The starting design was an antibody Fv that sat with its CDR-H3 loop along a strand of its target, a DUF2693 domain-containing protein from Dysgonomonas. Every structure and change in binding you'll meet here was computed, not measured.

The target: MAQILAKKVQKISWTDTIRGMKAGQTLYCTLKERLSVASRLSDYKKRHPEVEFSDWREIEPDKYAITCKKNCNDE

The starting design, numbered sequentially along each chain: VH: EVQLVESGGGLVQPGRSLRLSCAASGFTIDDSYMHWARQVPGKGLEWVSGIYLDIDIKEYADSVKGRFAMSRDNAKNSLYLEMNSLRTEDTALYYCAKAEGDEYIINGFGMDVWGQGTTVTVSS VL: DIQMTQSPSSLSASVGDRVTITCRASQSVFKFLSWYQQKPGKAPKLLINSASKLESGVPPWFSGSGSGTDFTLTISSLQPEDFATYYCQQNLTPPFTFGQGTKVEIK

Predicted complex (target, then binder):
Amino acid sequence: MAQILAKKVQKISWTDTIRGMKAGQTLYCTLKERLSVASRLSDYKKRHPEVEFSDWREIEPDKYAITCKKNCNDE
Amino acid sequence: EVQLVESGGGLVQPGRSLRLSCAASGFTIDDSYMHWARQVPGKGLEWVSGIYLDIDIKEYADSVKGRFAMSRDNAKNSLYLEMNSLRTEDTALYYCAKAEGDEYIINGFGMDVWGQGTTVTVSS
Amino acid sequence: DIQMTQSPSSLSASVGDRVTITCRASQSVFKFLSWYQQKPGKAPKLLINSASKLESGVPPWFSGSGSGTDFTLTISSLQPEDFATYYCQQNLTPPFTFGQGTKVEIK
């Protein structure tokens, strides 16, 4: 039986993560990941102009956060 | 099969230090947001600290900030709470807990797995 | 910090009664509110996540409702095994504060 590799957990679609966020939820990532997240968020906003997200915030060196204010799946 | 087991509690004098351990089984802790909570016997629950281990984001209640520090040992699948400059008001049953969560989303989830707790008594 | 205030602090009820416990947040937590049950000598058990989402294995006579600042846990028909203390907790922002608890006693 194949062993599942230790959960490295980076095999997630950024688009699916963004789509699943509810108002008030915060995504955290590194600077390296932020480029990918920002790109997918930009595309998502084009498809869903009603969504709202905060500006990016640097919480600590190399740790960035963005908060969902409004998303399609709210309510 | 998911379990958390706390250990390291005991009786210590004010001003001293103690390290609590939380050993996890049935999941890898770096997939989770892990928490410490405490409860004075006969009283309510108090959130102490939390850590999203994937990107090492740590938060502490104001009452313990600067005195308590979390660390981990991934090889032992364990979370630690180092408690320094202990005070009598730190006397409590300490629980380790795991929140449900998605990768990279660290808030909005309840604590779905709890350990049995370990007792810390800070007394002269 | 977001304060969580539960009401009542304690109550007595009979088996079969409808029991309602409320939790008020000092500012909006959207739907990020959990309910826990704790029996004497035991760790808390998560009953409800995200204000209204019953956790697996939780009996169907528990329900949760609310959003923003006002939340309710309802036990539609109190059972003998539901003697416990109930806590709400906001999960929006650290510190992830708990309410002070509501002790439910059977008459």

VH Tyr104 and Ile106 formed backbone hydrogen bonds with target Tyr28 and Thr26. Between them, VH Ile105 nestled among target Thr17, Met21, Gln25 and Leu27, while VH Asn107 hydrogen-bonded to target Gly24, Gln25 and Thr26. On one flank, CDR-H2 met target Tyr28 and Lys63. On the other, VL Phe30, Phe32 and Leu92 gathered around target Gly24.

We begin with VH D30V, I105F and I106P. The predicted call was much weaker binding, with no reliable pose. Proline lacks the amide hydrogen that VH Ile106 could offer target Thr26, and phenylalanine may have crowded the space around VH Ile105. VH Asp30 had made no lasting contact, so I suspect the CDR-H3 edits. The starting design remained the parent, meaning the best design so far.

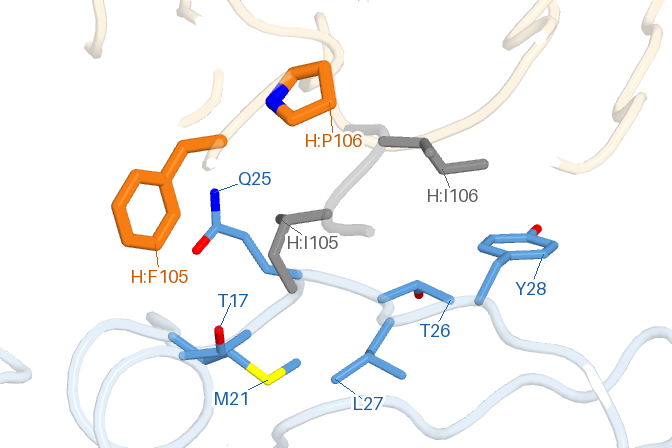
VH I105F and I106P are overlaid on the parent's pose, with old side chains gray, new ones orange, and target residues including Met21, Thr26 and Leu27 blue. Only one of the repeated predictions is pictured each time, with dashes for its possible hydrogen bonds; only those that persist from model to model count as bonds in the text.

Introduced into the parent, VH G108M and VL F30V produced a large loss in predicted binding and were dropped. The variant could not be placed with confidence. VH Gly108 had grazed target Gln25, perhaps leaving little room for methionine, while valine offered less surface than the VL Phe30 ring that had covered target Ala23 and Gly24.

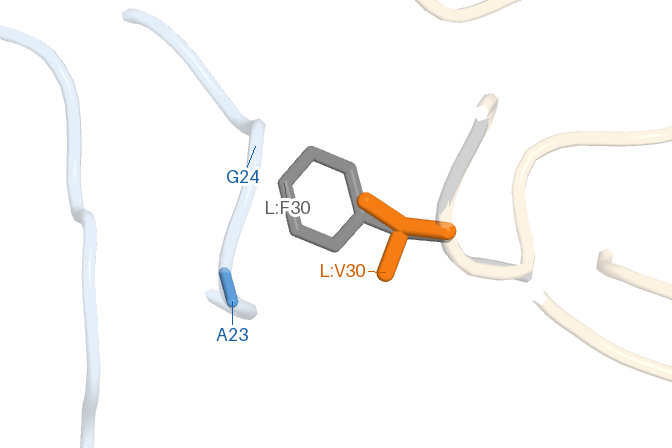
VL F30V is overlaid on the parent's pose beside target Ala23 and Gly24.

For VL F30Y and L92T, the computed call was improved binding, and this became the parent. Tyrosine kept a ring against target Ala23 and Gly24, while the smaller threonine only brushed Gly24, where leucine had rested. VH Tyr104 also lost its hydrogen bond and packing with target Glu33. These contacts didn't explain the gain.

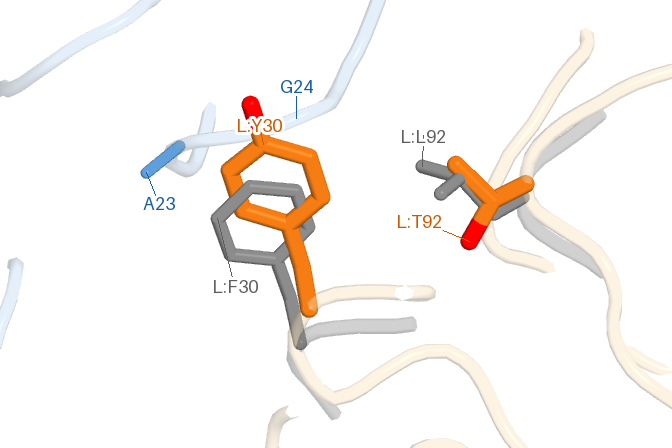
VL F30Y and L92T appear with target Ala23 and Gly24.

Now look at VH D56E and Y104M. The prediction was reduced binding, so the parent stayed. Methionine preserved tyrosine's contact with target Trp14 and its backbone bond to target Tyr28, but VH Glu56 lost the backbone hydrogen bond that aspartate had made to target Lys63. Either that loss or trading a rigid ring for a flexible chain could have mattered.

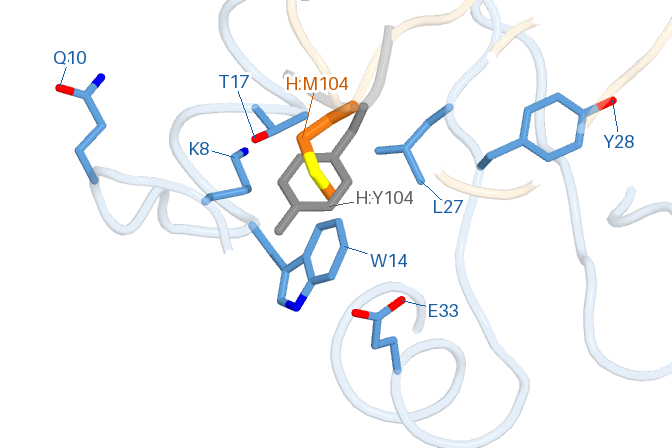
VH Y104M is shown among target residues including Trp14, Tyr28 and Glu33.

Added to the parent, VH I55V and E103P gave a predicted gain in binding and were carried forward. Valine, one carbon shorter, let go of target Cys29 but retained the contact with Tyr28 and the backbone bond to Lys63. Proline skimmed target Gln10, where glutamate had skimmed Lys11, Ile12 and Thr17, and VH Ile57 gained contact with target Lys63. Proline may have steadied the loop, though this step didn't isolate it.

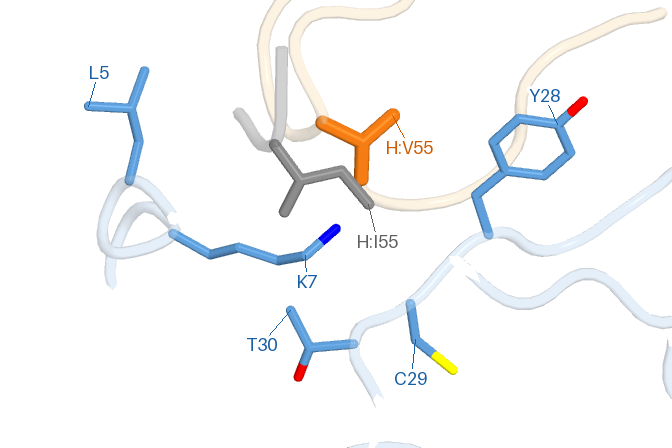
VH I55V appears with target residues including Tyr28, Cys29 and Thr30.

With VL T92L and F96Y, modelled binding weakened relative to the parent, and the pair was set aside. Leucine restored the closer fit against target Gly24, and neither ring at VL position 96 held a consistent target contact. The added hydroxyl might have disturbed the antibody itself, but the interface offered no explanation.

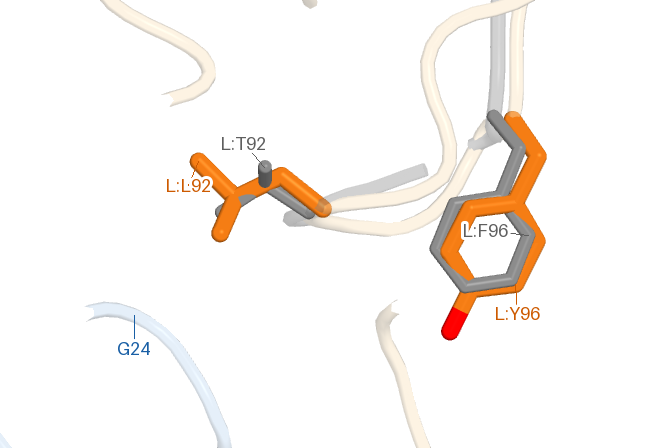
VL T92L and F96Y are shown with target Gly24.

Next came VH D54K and E100P with VL K53T. The predicted call was reduced binding, and the parent stood. VH Asp54 had lightly touched target Lys8, whereas lysine reversed the charge and made no stable contact. The other positions stayed off the target before and after. Charge or loop shape could have been responsible.

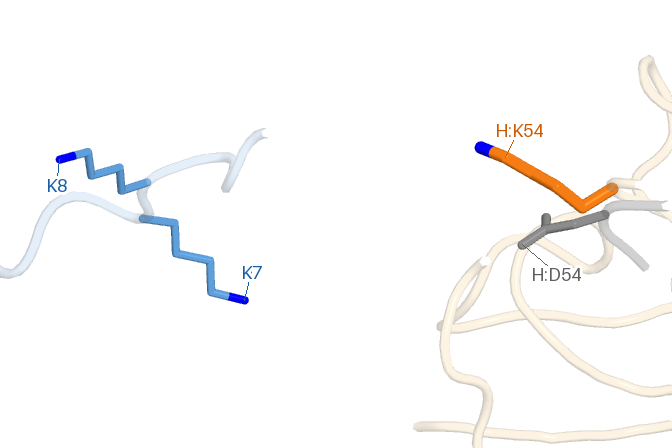
VH D54K is drawn with target Lys7 and Lys8.

Put into the parent, VH D30Q, P103Y and N107G caused a large predicted loss in binding and were discarded. The pose moved, and tyrosine lay against target Val9, Gln10 and Lys11, where proline had only grazed Gln10. VH Leu53 also reached target Val9, while VH position 30 stayed clear. But glycine gave up asparagine's hydrogen bonds to target Gly24, Gln25 and Thr26, and VH Ile106 lost its packing against Thr26. New contacts at the edge apparently couldn't replace those along the strand.

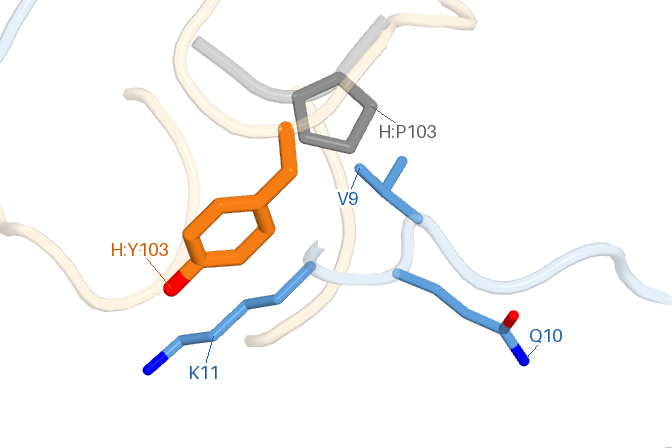
VH P103Y appears with target Val9, Gln10 and Lys11.

For VH Y104L and I106V, the computed call was binding far below that of the parent, which was retained. Valine kept isoleucine's contacts with target Thr26 and Tyr28. Leucine still met target Trp14 and added Ile12 and Thr17, but tyrosine's backbone bond to target Tyr28 was gone. I'd infer that changing a side chain had pulled the backbone away from its partner.

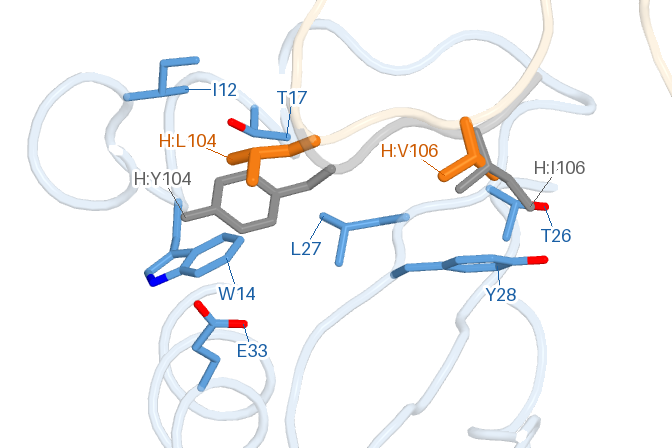
VH Y104L and I106V are shown with target residues including Trp14, Thr26 and Tyr28.

Consider VH I57V and D102P. The prediction was enhanced binding, giving us a new parent. The pose shifted, and valine stayed against target Tyr28 while losing isoleucine's contact with target Lys63. VH position 102 had no persistent contact as either residue. The contacts didn't account for the gain, although proline may have helped hold CDR-H3 in a suitable shape.

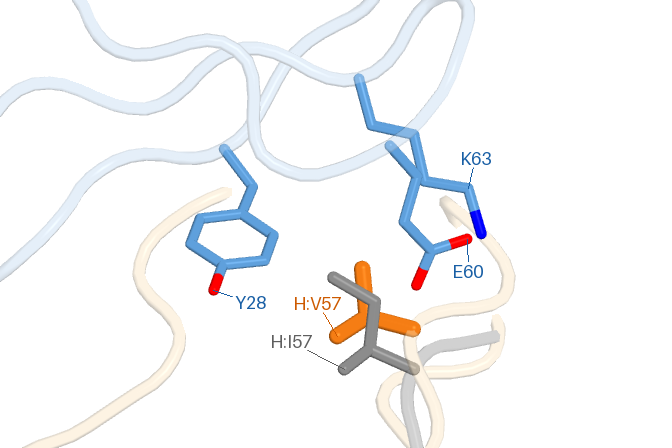
VH I57V is drawn with target Tyr28, Glu60 and Lys63.

Introduced together, VH D54K with VL Y30I and T92L produced a gain in predicted binding, and all were kept. Lysine lost aspartate's faint contact with target Lys8. Isoleucine only brushed target Ala23 and Gly24, which tyrosine had covered, while leucine sat closer against Gly24 than threonine had. The pose moved again, bringing VH Val55, Val57 and Tyr104 against target Lys63, Ile59 and Ile12, respectively, which may explain the gain. Notice that VH D54K and VL T92L had each appeared in losing combinations: a group's result needn't apply to each member.

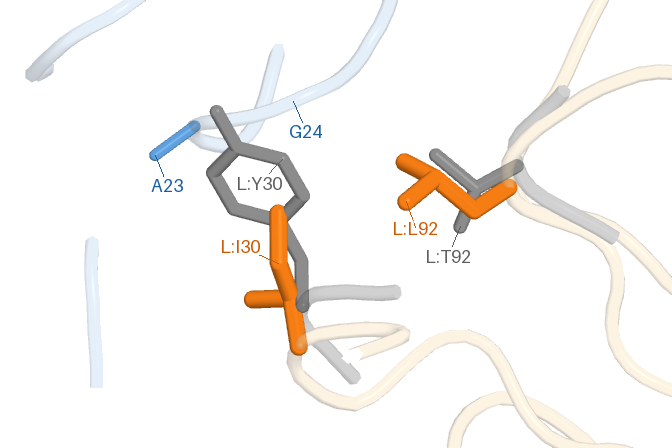
VL Y30I and T92L appear with target Ala23 and Gly24.

With VH I105S and I106W plus VL F32Q, modelled binding fell far below the parent's, and the edits were dropped. No dependable pose emerged. Serine probably couldn't fill isoleucine's place by target Met21 and Leu27, tryptophan may have crowded target Thr26 and Tyr28, and glutamine removed a ring that had lain across target Ala23, Gly24 and Gln25.

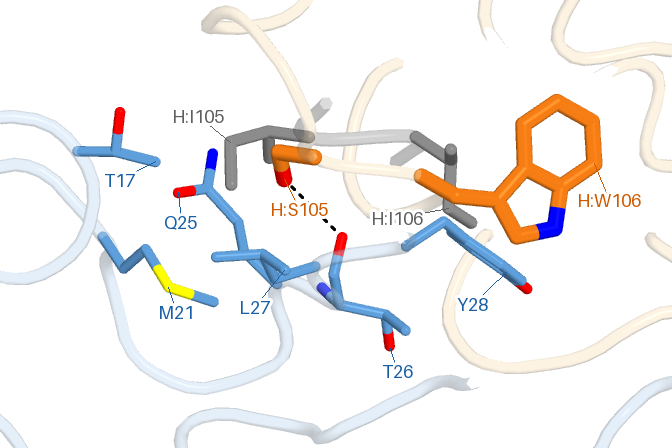
VH I105S and I106W are shown with target residues including Met21, Thr26, Leu27 and Tyr28.

Now take VH Y104R and G108N. The predicted call was sharply reduced binding, with no trustworthy pose, so the parent stayed. Tyrosine had rested against target Ile12, Trp14 and Glu33. Arginine might pair with that glutamate, but would likely suit the hydrophobic neighbours less well. Asparagine also added bulk where glycine had just reached target Gln25.

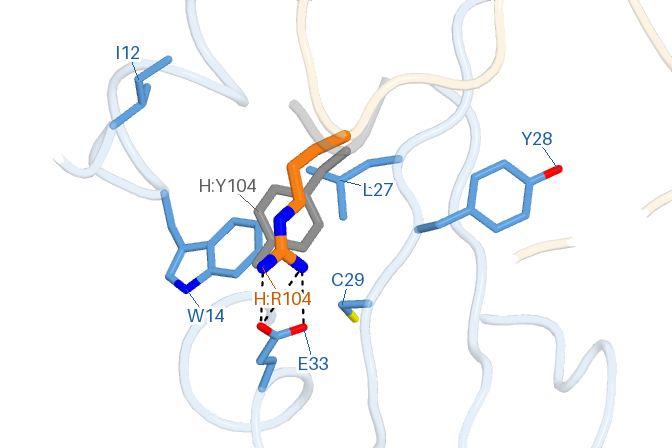
VH Y104R appears among target residues including Ile12, Trp14 and Glu33.

Built into the parent, VH Y104W and N107D with VL K31G produced a large loss in computed binding and weren't kept. The pose was uncertain, so we can only reason from the old contacts. Tryptophan may have outgrown tyrosine's site by target Trp14, and aspartate's side chain cannot donate hydrogen bonds to the target backbone as asparagine's can. VL Lys31 had made no regular contact.

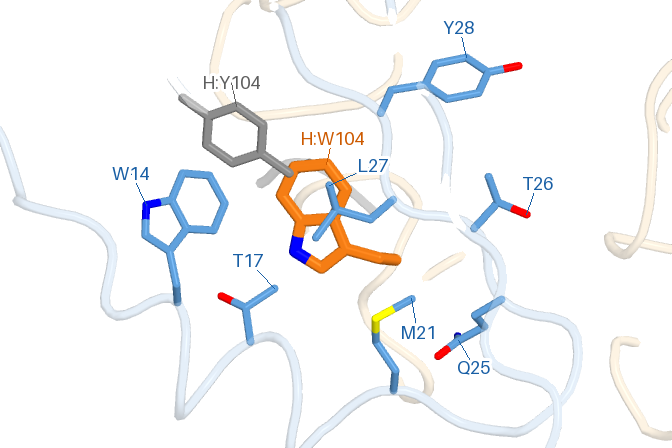
VH Y104W is overlaid on the parent's pose with target residues including Trp14, Thr17 and Tyr28.

For VH Y104D and I106P, predicted binding was greatly weakened, again without a credible pose, and the parent held. Aspartate put a short, charged group where a ring had met target Ile12, Trp14 and the acidic Glu33. Proline once more threatened the backbone bond to target Thr26. Either could have disrupted the pairing with the strand.

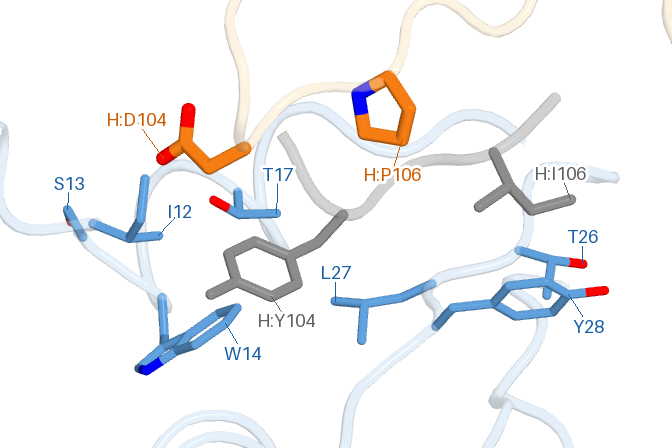
VH Y104D and I106P are overlaid on the parent's pose with target residues including Trp14, Thr26 and Tyr28.

The best design overall carried VH D54K, I55V, I57V, D102P and E103P with VL F30I, and had leucine back at VL position 92. It was predicted to bind far better than the start, with a confidently modelled interface.

Its sequence: VH: EVQLVESGGGLVQPGRSLRLSCAASGFTIDDSYMHWARQVPGKGLEWVSGIYLKVDVKEYADSVKGRFAMSRDNAKNSLYLEMNSLRTEDTALYYCAKAEGPPYIINGFGMDVWGQGTTVTVSS VL: DIQMTQSPSSLSASVGDRVTITCRASQSVIKFLSWYQQKPGKAPKLLINSASKLESGVPPWFSGSGSGTDFTLTISSLQPEDFATYYCQQNLTPPFTFGQGTKVEIK

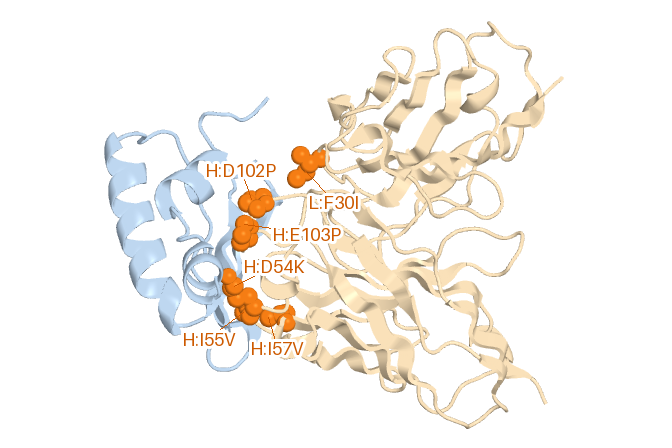
The whole final complex shows the target in pale blue, the binder in pale orange, and side chains that differ from the start as orange spheres.

So what did this target want? The predictions favored a CDR-H3 paired with the backbone of target Thr26 and Tyr28. In VH, that meant a tyrosine ring at 104 beside target Trp14, a branched hydrophobe at 105 against target Met21 and Leu27, isoleucine with its free backbone amide at 106, and a hydrogen-bonding asparagine at 107, followed by glycine. On the flanks, they favored compact valines at VH 55 and 57 against target Tyr28, with VL Phe32 and Leu92 over target Gly24.

The predicted gains came from steps that adjusted those flanks, sometimes adding proline at VH 102 or 103. Every step that altered VH 104 through 108 fared worse, although no edit was tried alone. Within that stretch, the predictions argued against proline, new charges, extra bulk, and trimming away the side chains that met the target.